The target was the PpiC domain of SurA from Xylella fastidiosa. SurA is a periplasmic chaperone for outer membrane proteins.

Target sequence: ATEYHARHILVRITEKQKEAEAKAKIDTLRARIAGGADFQTVARESSEDANNSNQGGDLGWFPSDAFGADFGNHVKALADGNVSEPFRSAAGWHIVQRLG

The site was a surface of loops, strands and a helical segment, addressed by an antibody Fv.

Starting design: VH: QVQLVESGGGVVRPGRSLRLSCAASGFTFSDYEMNWVRQAPGKGLEWVAYISALGDTKYYRDSVKGRFTISRDDSKNTLYLQMNSLRTEDTAVYYCARIRLPDDFSSYIASGMDVWGLGTTVTVSS VL: DIVMTQSPLSLSVTPGEPASISCRSSQSLRFSRYPGFLDWYLQKPGHSPQLLIYLASNRASGVPDRFSGSGSGTEYTLKISRVEAEDVGVYYCMQSLQHPRTFGQGTKLEIK

Folding the sequences together gives this model.
């Protein structure tokens, strides 16, 4: 399908949060989720995507390349319900959970 | 200053090849998805090809698929268009364009070509 | 392929007056909560295209606020509240919903 439903957590790379710090932070968040923390709760607390963090990181339904082909390919690789390993985009470091 | 500069255009006969280059400066080239867009003399804009930031997803308009190859070399900050088996209908000014990165993350949608090169002219004639 | 149809194809405007350009798509460019995968470009005489509006209604950096975009679904409009001499050129809409990306035919704007 060329359409997905997903939620995500973003850790940005900024002057104060450089590559190594951002990677360490997203790895910590991924470990919390692997340890049983609720994805939506982690997103509300820690995602740096202010436009959806209050909604548990929900992106709604989107065309496969709406957030760039690289982001879409990470979602495509997941079965429904599954959570990705951390991955990089121009926006920063992501964890994504596919919902459809 | 953010800049894209195309080169490699010229006059060639049908069936020949050309390689276009697009040199990027003033921004982190490896972060950006890129398009080639062309414009035939006196005509409108026509999208030609797309490449993702990682370089592993590529799309082409049907009329060039199998003949043109888009590629990138991030170490040289350069986008390429290899054009094989050129036809008279490929005659155009070719622009490279970068696809905008959003200021906020909920609008991180691959939409809008915010920087365009000056164009390079390809003329295919017998 | 999504066909993009602009109207009018040409218009002549007195400086200081408004102008409006329509763009219709052969299928909806709306997707879920995203209202329109449609961009507007201006190509001034002798220049490369420049982005004016992305995602139907967002002005690109540096674009004056006299330019505005609206619409959803299959119908989109670019408005110029007060046309200035520097606004002459050809305006293109482009859909960014799916590949192949497709442009409208262009609308040439001239000063009367």
């Amino acid at each position: 399908a060329t359409e997905y439903h997903a939620r995500h957590i973003l850790v940005r790379i900024t002057e104060k949060q450089k590559e190594a710090e951002a990677k360490a932070k997203i790895d910590t968040l991924r470990a919390r989720i692997a340890g049983g923390a609720d994805f939506q709760t982690v997103a509300r607390e820690s995602s740096e995507d202010a436009n959806n963090s209050n909604q548990g990181g929900d992106l709604g339904w989107f065309p496969s390349d709406a957030f760039g082909a690289d982001f879409g390919n990470h979602v495509k690789a997941l079965a429904d319900g599954n959570v990705s390993e951390p991955f990089r985009s121009a926006a920063g470091w992501h964890i994504v959970q596919r919902l459809g | 200053q953010v800049q894209l500069v195309e080169s490699g255009g010229g006059v060639v006969r049908p069936g020949r090849s050309l390689r276009l280059s697009c040199a990027a400066s003033g921004f982190t080239f490896s972060d950006y998805e890129m398009n080639w867009v062309r414009q035939a003399p006196g005509k409108g804009l026509e999208w030609v090809a797309y490449i993702s930031a990682l370089g592993d997803t590529k799309y082409y308009r049907d009329s060039v698929k199998g003949r043109f190859t888009i590629s990138r070399d991030d170490s040289k900050n350069t986008l390429y268009l290899q054009m094989n088996s050129l036809r008279t209908e490929d005659t155009a000014v070719y622009y490279c364009a970068r696809i905008r990165l959003p200021d906020d993350f909920s609008s991180y949608i691959a939409s809008g070509m915010d920087v365009w090169g000056l164009g390079t002219t390809v003329t295919v004639s017998s | 392929d999504i066909v993009m149809t602009q109207s009018p194809l040409s218009l002549s405007v007195t400086p200081g007056e408004p102008a409006s350009i329509s763009c219709r798509s052969s299928q909806s460019l709306r997707f879920s909560r995203y209202p329109g995968f449609l961009d507007w470009y201006l190509q001034k005489p002798g220049h490369s295209p420049q982005l004016l509006i992305y995602l139907a209604s967002n002005r690109a950096s540096g674009v004056p606020d006299r330019f505005s975009g609206s619409g959803s679904g299959t119908e989109y409009t670019l408005k110029i509240s007060r046309v200035e001499a520097e606004d002459v050129g050809v305006y293109y809409c482009m859909q960014s919903l799916q590949h192949p990306r497709t442009f409208g035919q262009g609308t040439k704007l001239e000063i009367k």

Residues are numbered sequentially along each chain. Initially, the light chain lay mainly along target Asp58 to Asp65, while the heavy chain covered Ala66 to Asn73 and reached Leu10, Asn51, Ala90 and Ala91. All structures and effects were computed, and none was confirmed by experiment. Each mutant was compared with the working design, the best obtained up to that point.

## Heavy-chain Ala53 to asparagine

Heavy-chain alanine 53, which only grazed target Asp70 from CDR-H2, was changed to asparagine. The predicted loss was large, and the change was discarded. The mutant could not be placed reliably on the target, so its contacts offered no explanation.

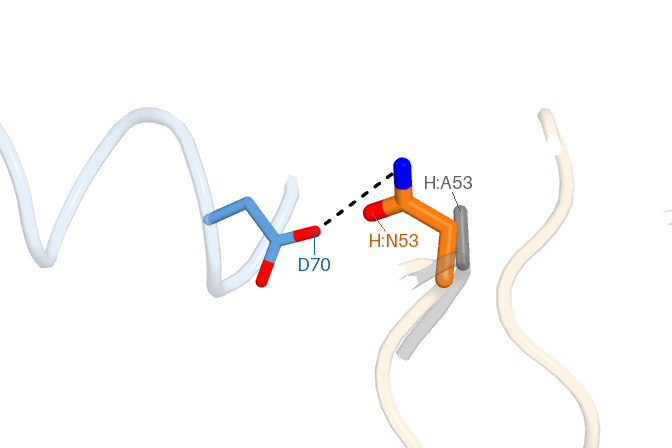
Heavy-chain alanine 53 to asparagine beside target Asp70, with the old side chain gray, the new one orange and target residues blue. Dashes in these pictures mark polar contacts in a single prediction; the text goes by what most predictions agree on, which may be fewer bonds.

## Heavy-chain Ser106 to lysine

In CDR-H3, heavy-chain Ser106 lay against target Asn51 and hydrogen-bonded to it. Changing serine 106 to lysine left predicted binding about the same, so serine stayed. Lysine still rested on Asn51 and bonded to it through the backbone, which may explain the tolerance.

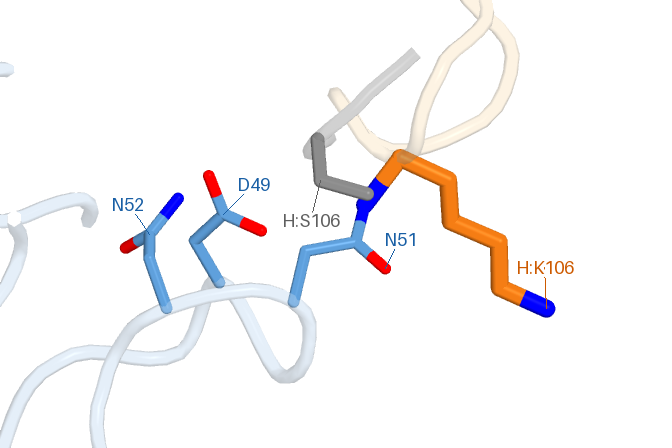
Heavy-chain serine 106 to lysine, with target Asp49, Asn51 and Asn52.

## Heavy-chain Thr57 to glutamine

Heavy-chain Thr57 in CDR-H2 touched target Ala69 and hydrogen-bonded to Asn73. Changing threonine 57 to glutamine was predicted to impair binding severely, and threonine was retained. No dependable pose emerged, though a longer side chain may have fitted poorly here.

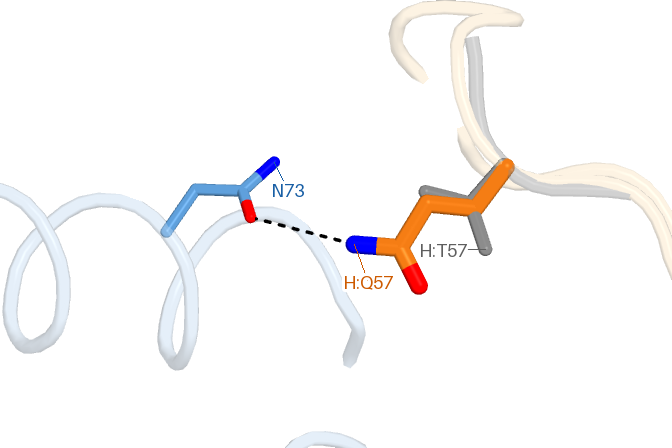
Heavy-chain threonine 57 to glutamine near target Asn73, with the old binder superposed on the new pose.

## Heavy-chain Phe105 to asparagine

Heavy-chain phenylalanine 105, a CDR-H3 residue resting on target Leu10 and Ala91, was changed to asparagine. The prediction hardly moved, and the change was not adopted. Asn105 made no stable contact, but heavy-chain Tyr108 took over Leu10, while heavy-chain Asp104 and Ser107 reached target Asn51. These gains may have offset the contacts lost.

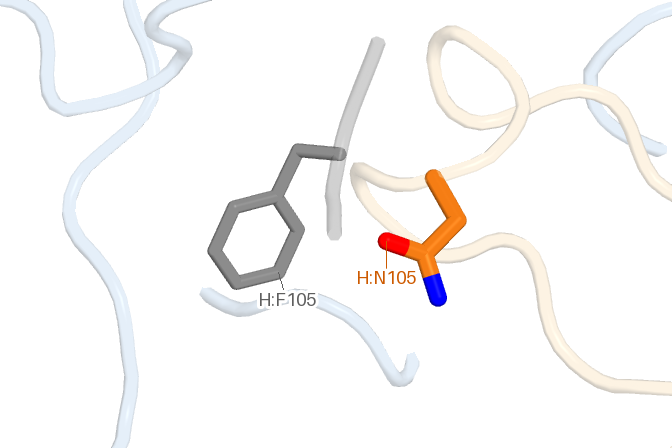
Heavy-chain phenylalanine 105 to asparagine, with the old binder superposed on the new pose.

## Heavy-chain Ala110 to tyrosine

Heavy-chain Ala110 in CDR-H3 shared a backbone hydrogen bond with target Ala66. Changing alanine 110 to tyrosine produced a predicted gain, and this mutant became the working design. Tyr110 kept the bond and added packing against target Phe67 and Gly68. Fuller coverage of this loop probably outweighed the loss of contacts from heavy-chain Ile109 to Phe67 and from light-chain Tyr34 to target Leu59.

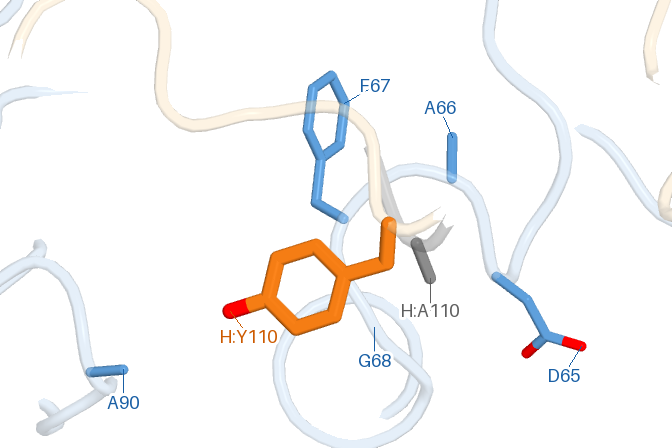
Heavy-chain alanine 110 to tyrosine, with target Ala66, Phe67 and Gly68.

## Heavy-chain Ala53 to tyrosine

Heavy-chain alanine 53, still at the fringe of target Asp70, was changed to tyrosine. The result was probably a predicted loss, and alanine stayed. Tyr53 packed against target Asp70 and Ser89 and formed hydrogen bonds with Asp70 and the Phe71 backbone. However, heavy-chain Glu33 and Asp56 came close to Asp70, so repulsion between acids may have outweighed the added contacts.

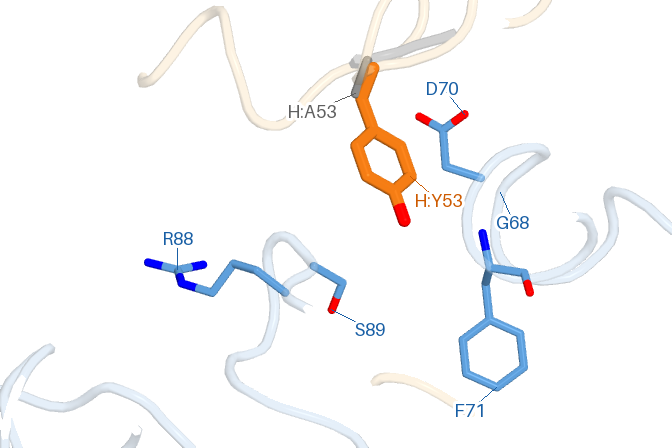
Heavy-chain alanine 53 to tyrosine, with target Asp70, Phe71 and Ser89.

## Heavy-chain Asp31 to tyrosine

In CDR-H1, heavy-chain Asp31 rested on target Ala90. Changing aspartate 31 to tyrosine gave a large predicted loss and was rejected. Tyr31 still met Ala90 and new contacts appeared elsewhere, leaving the loss unexplained.

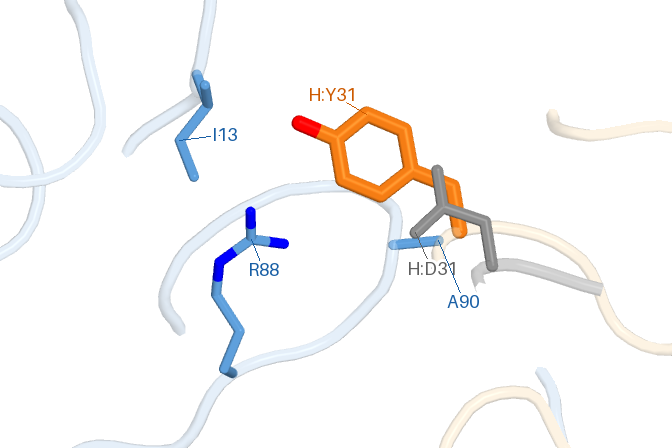
Heavy-chain aspartate 31 to tyrosine, with target Ile13, Arg88 and Ala90.

## Light-chain Phe31 to serine

Light-chain Phe31 in CDR-L1 spanned target Glu3, Trp61, Phe62 and Pro63. Changing phenylalanine 31 to serine was predicted to be roughly neutral and was not carried forward. Ser31 touched only Pro63, although the backbone of light-chain Ser32 now bonded to Glu3. The ring apparently contributed less than its broad footprint suggested.

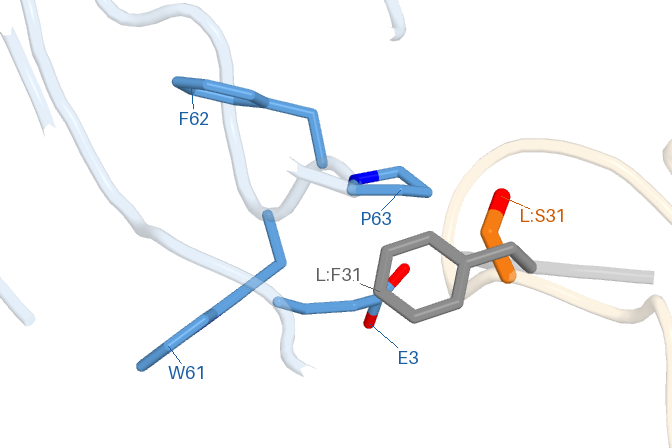
Light-chain phenylalanine 31 to serine, with target Glu3, Trp61, Phe62 and Pro63.

## Heavy-chain Phe105 to asparagine alongside Tyr110

In the working design, heavy-chain Phe105 now merely brushed target Arg12. Changing phenylalanine 105 to asparagine in this setting was predicted to improve binding, and the mutant became the working design. Asn105 again had no lasting contact, while the heavy-chain Asp104 backbone bonded to target Asn51, despite its acid lying near target Asp49. With the ring already off Leu10 and Ala91, removing it presumably cost less than before.

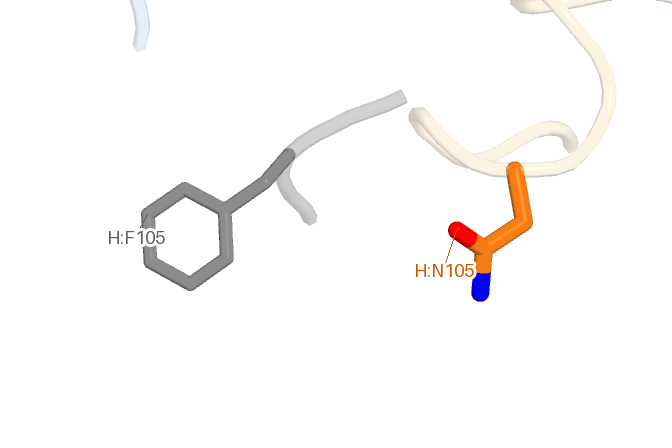
Heavy-chain phenylalanine 105 to asparagine, with the preceding binder overlaid on the new pose.

## Light-chain Arg33 to asparagine

Light-chain Arg33 in CDR-L1 formed a salt bridge with target Asp58 and hydrogen bonds to its backbone and to Gln55. A large predicted loss followed the change of arginine 33 to asparagine, so arginine stayed. Asn33 bonded to target Gln55 and the Asn51 backbone but no longer held Asp58, suggesting that arginine's charge and reach mattered.

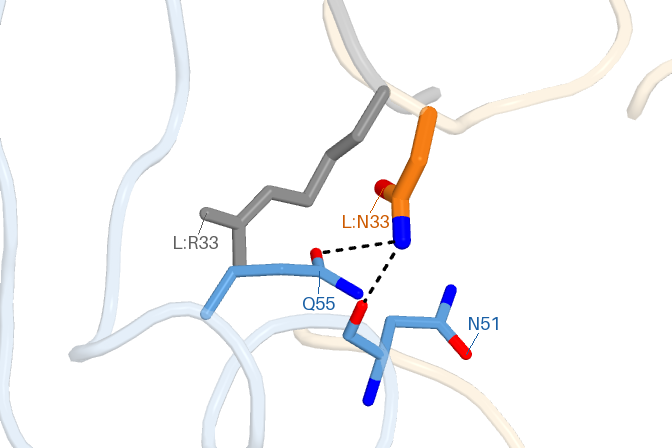
Light-chain arginine 33 to asparagine near target Asn51 and Gln55, with the old binder superposed on the new pose.

## Light-chain Phe37 to alanine

Light-chain phenylalanine 37, which lay against target Pro63 and Ala66 from CDR-L1, was changed to alanine. This was predicted to impair binding and was discarded. Ala37 made no consistent contact, and light-chain Phe31 left target Glu3 and Trp61. A methyl group was probably too small to cover this nonpolar patch.

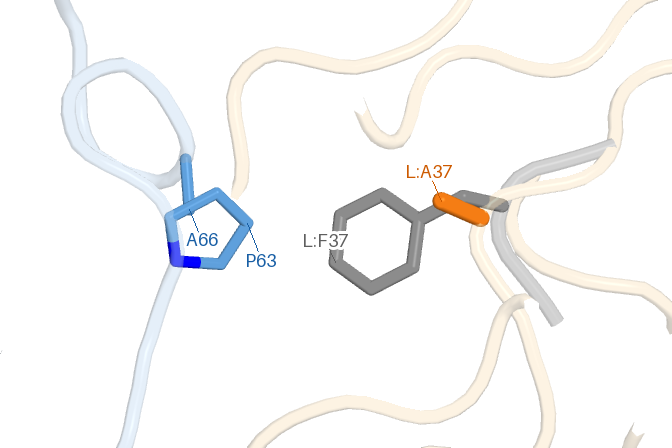
Light-chain phenylalanine 37 to alanine, with target Pro63 and Ala66.

## Light-chain Gln98 to asparagine

Light-chain Gln98 in CDR-L3 scarcely reached target Ala1. Shortening glutamine 98 to asparagine made no appreciable difference to predicted binding, and glutamine was kept. Asn98 was equally marginal, consistent with a peripheral position.

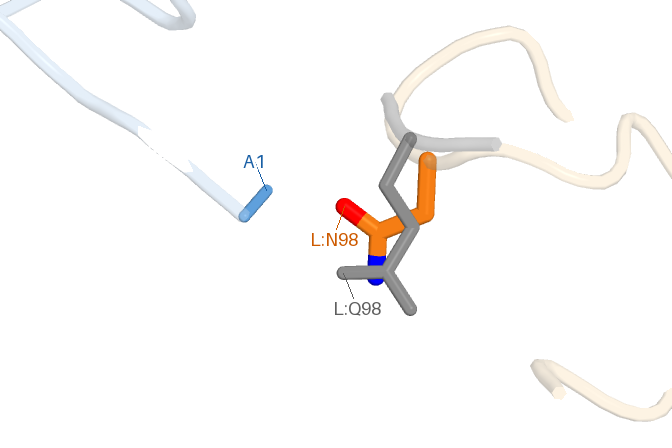
Light-chain glutamine 98 to asparagine, with target Ala1.

## Heavy-chain Tyr108 to arginine

Heavy-chain Tyr108 in CDR-H3 covered target Leu10, Asp49 and Ala91. After the change of tyrosine 108 to arginine, predicted binding was essentially level, so tyrosine remained. Arg108 packed against target Asp49 and Phe67 and formed a salt bridge with the former. Its proximity to the positive target Arg12 may have cancelled that benefit.

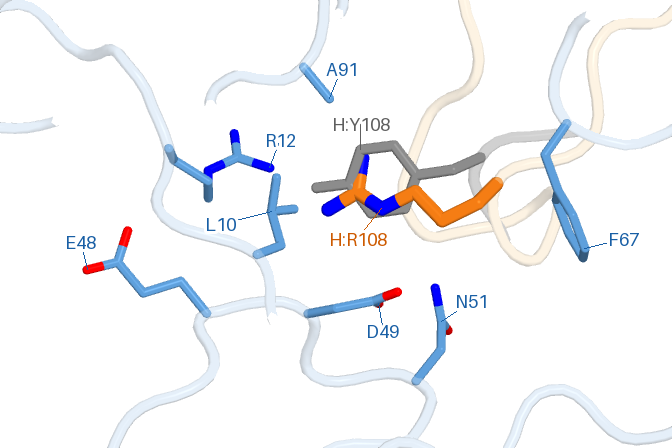
Heavy-chain tyrosine 108 to arginine, with target Leu10, Arg12, Asp49, Phe67 and Ala91.

## Light-chain Tyr34 to leucine

Light-chain Tyr34 in CDR-L1 sat against target Leu59 and Phe67 and hydrogen-bonded to the Leu59 backbone. Changing tyrosine 34 to leucine brought a predicted loss and was not kept. Leu34 touched only target Phe62, probably because it lacked the reach of the ring and the hydroxyl needed for the bond.

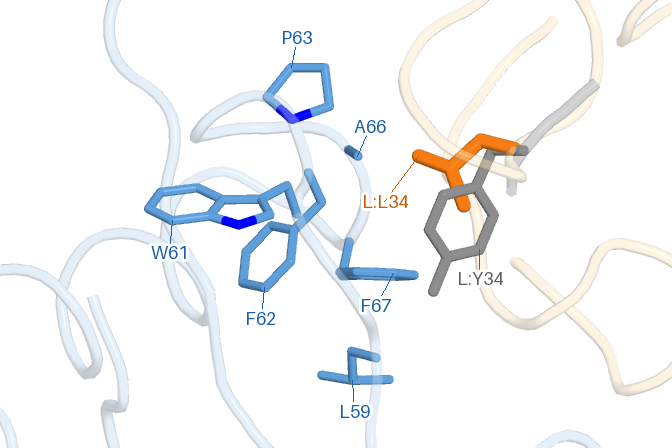
Light-chain tyrosine 34 to leucine, with target Leu59, Phe62 and Phe67.

## Heavy-chain Tyr110 to proline

Heavy-chain tyrosine 110, backbone-bonded to target Ala66 and resting on Phe67 and Gly68, was changed to proline. A slight predicted gain made this the working design. Proline, which has no amide hydrogen, lost the bond but kept the packing. Heavy-chain Ser52 and Tyr59 gained hydrogen bonds to target Asp70 and Asp65, respectively, while some other contacts lapsed. Proline may have stiffened CDR-H3 while covering the same target loop.

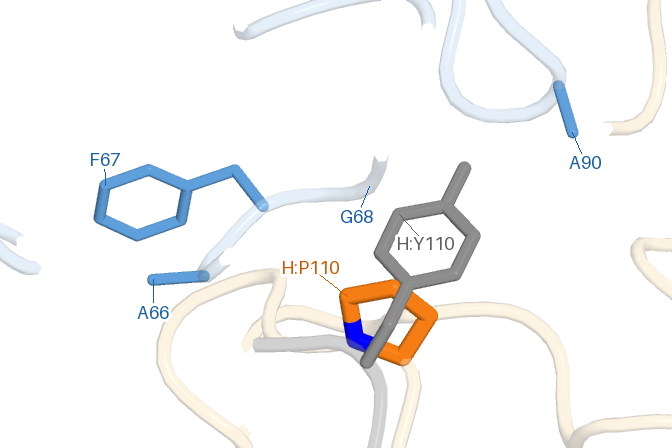
Heavy-chain tyrosine 110 to proline, with target Ala66, Phe67 and Gly68.

## The resulting design

The best design carried two heavy-chain changes, phenylalanine 105 to asparagine and alanine 110 to proline. Together they gave a large predicted gain over the start, with a confidently modelled interface.

Final design: VH: QVQLVESGGGVVRPGRSLRLSCAASGFTFSDYEMNWVRQAPGKGLEWVAYISALGDTKYYRDSVKGRFTISRDDSKNTLYLQMNSLRTEDTAVYYCARIRLPDDNSSYIPSGMDVWGLGTTVTVSS VL: DIVMTQSPLSLSVTPGEPASISCRSSQSLRFSRYPGFLDWYLQKPGHSPQLLIYLASNRASGVPDRFSGSGSGTEYTLKISRVEAEDVGVYYCMQSLQHPRTFGQGTKLEIK

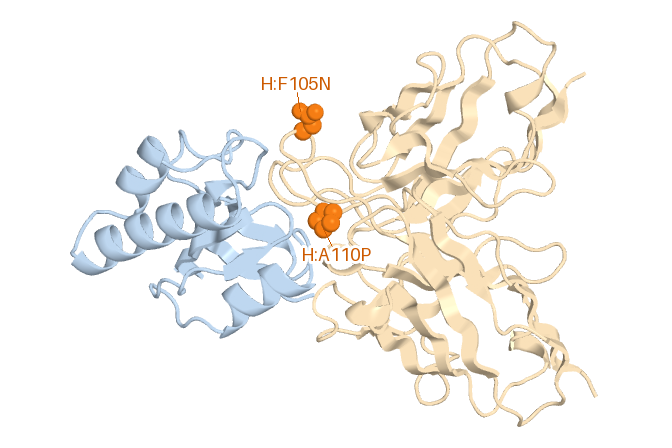
The final complex, with the target pale blue, the binder pale orange and side chains that differ from the start as orange spheres.

On the light chain, the predictions favored a long, positive Arg33 facing target Asp58, an aromatic hydrogen-bond donor, Tyr34, at target Leu59, and a bulky nonpolar Phe37 beside target Ala66. On the heavy chain, they favored a compact, polar Thr57 at target Ala69 and Asn73, and a residue at 110 that packed against target Phe67 and Gly68, with proline slightly ahead of tyrosine. Heavy-chain Asn105 helped only after position 110 had changed. Heavy-chain positions 106 and 108 and light-chain positions 31 and 98 tolerated the replacements tried.

The predictions disfavored enlarging heavy-chain Asp31, Ala53 or Thr57 and shortening light-chain Arg33, Tyr34 or Phe37. More tentatively, they argued against placing acids near target Asp70 or positive charge near target Arg12.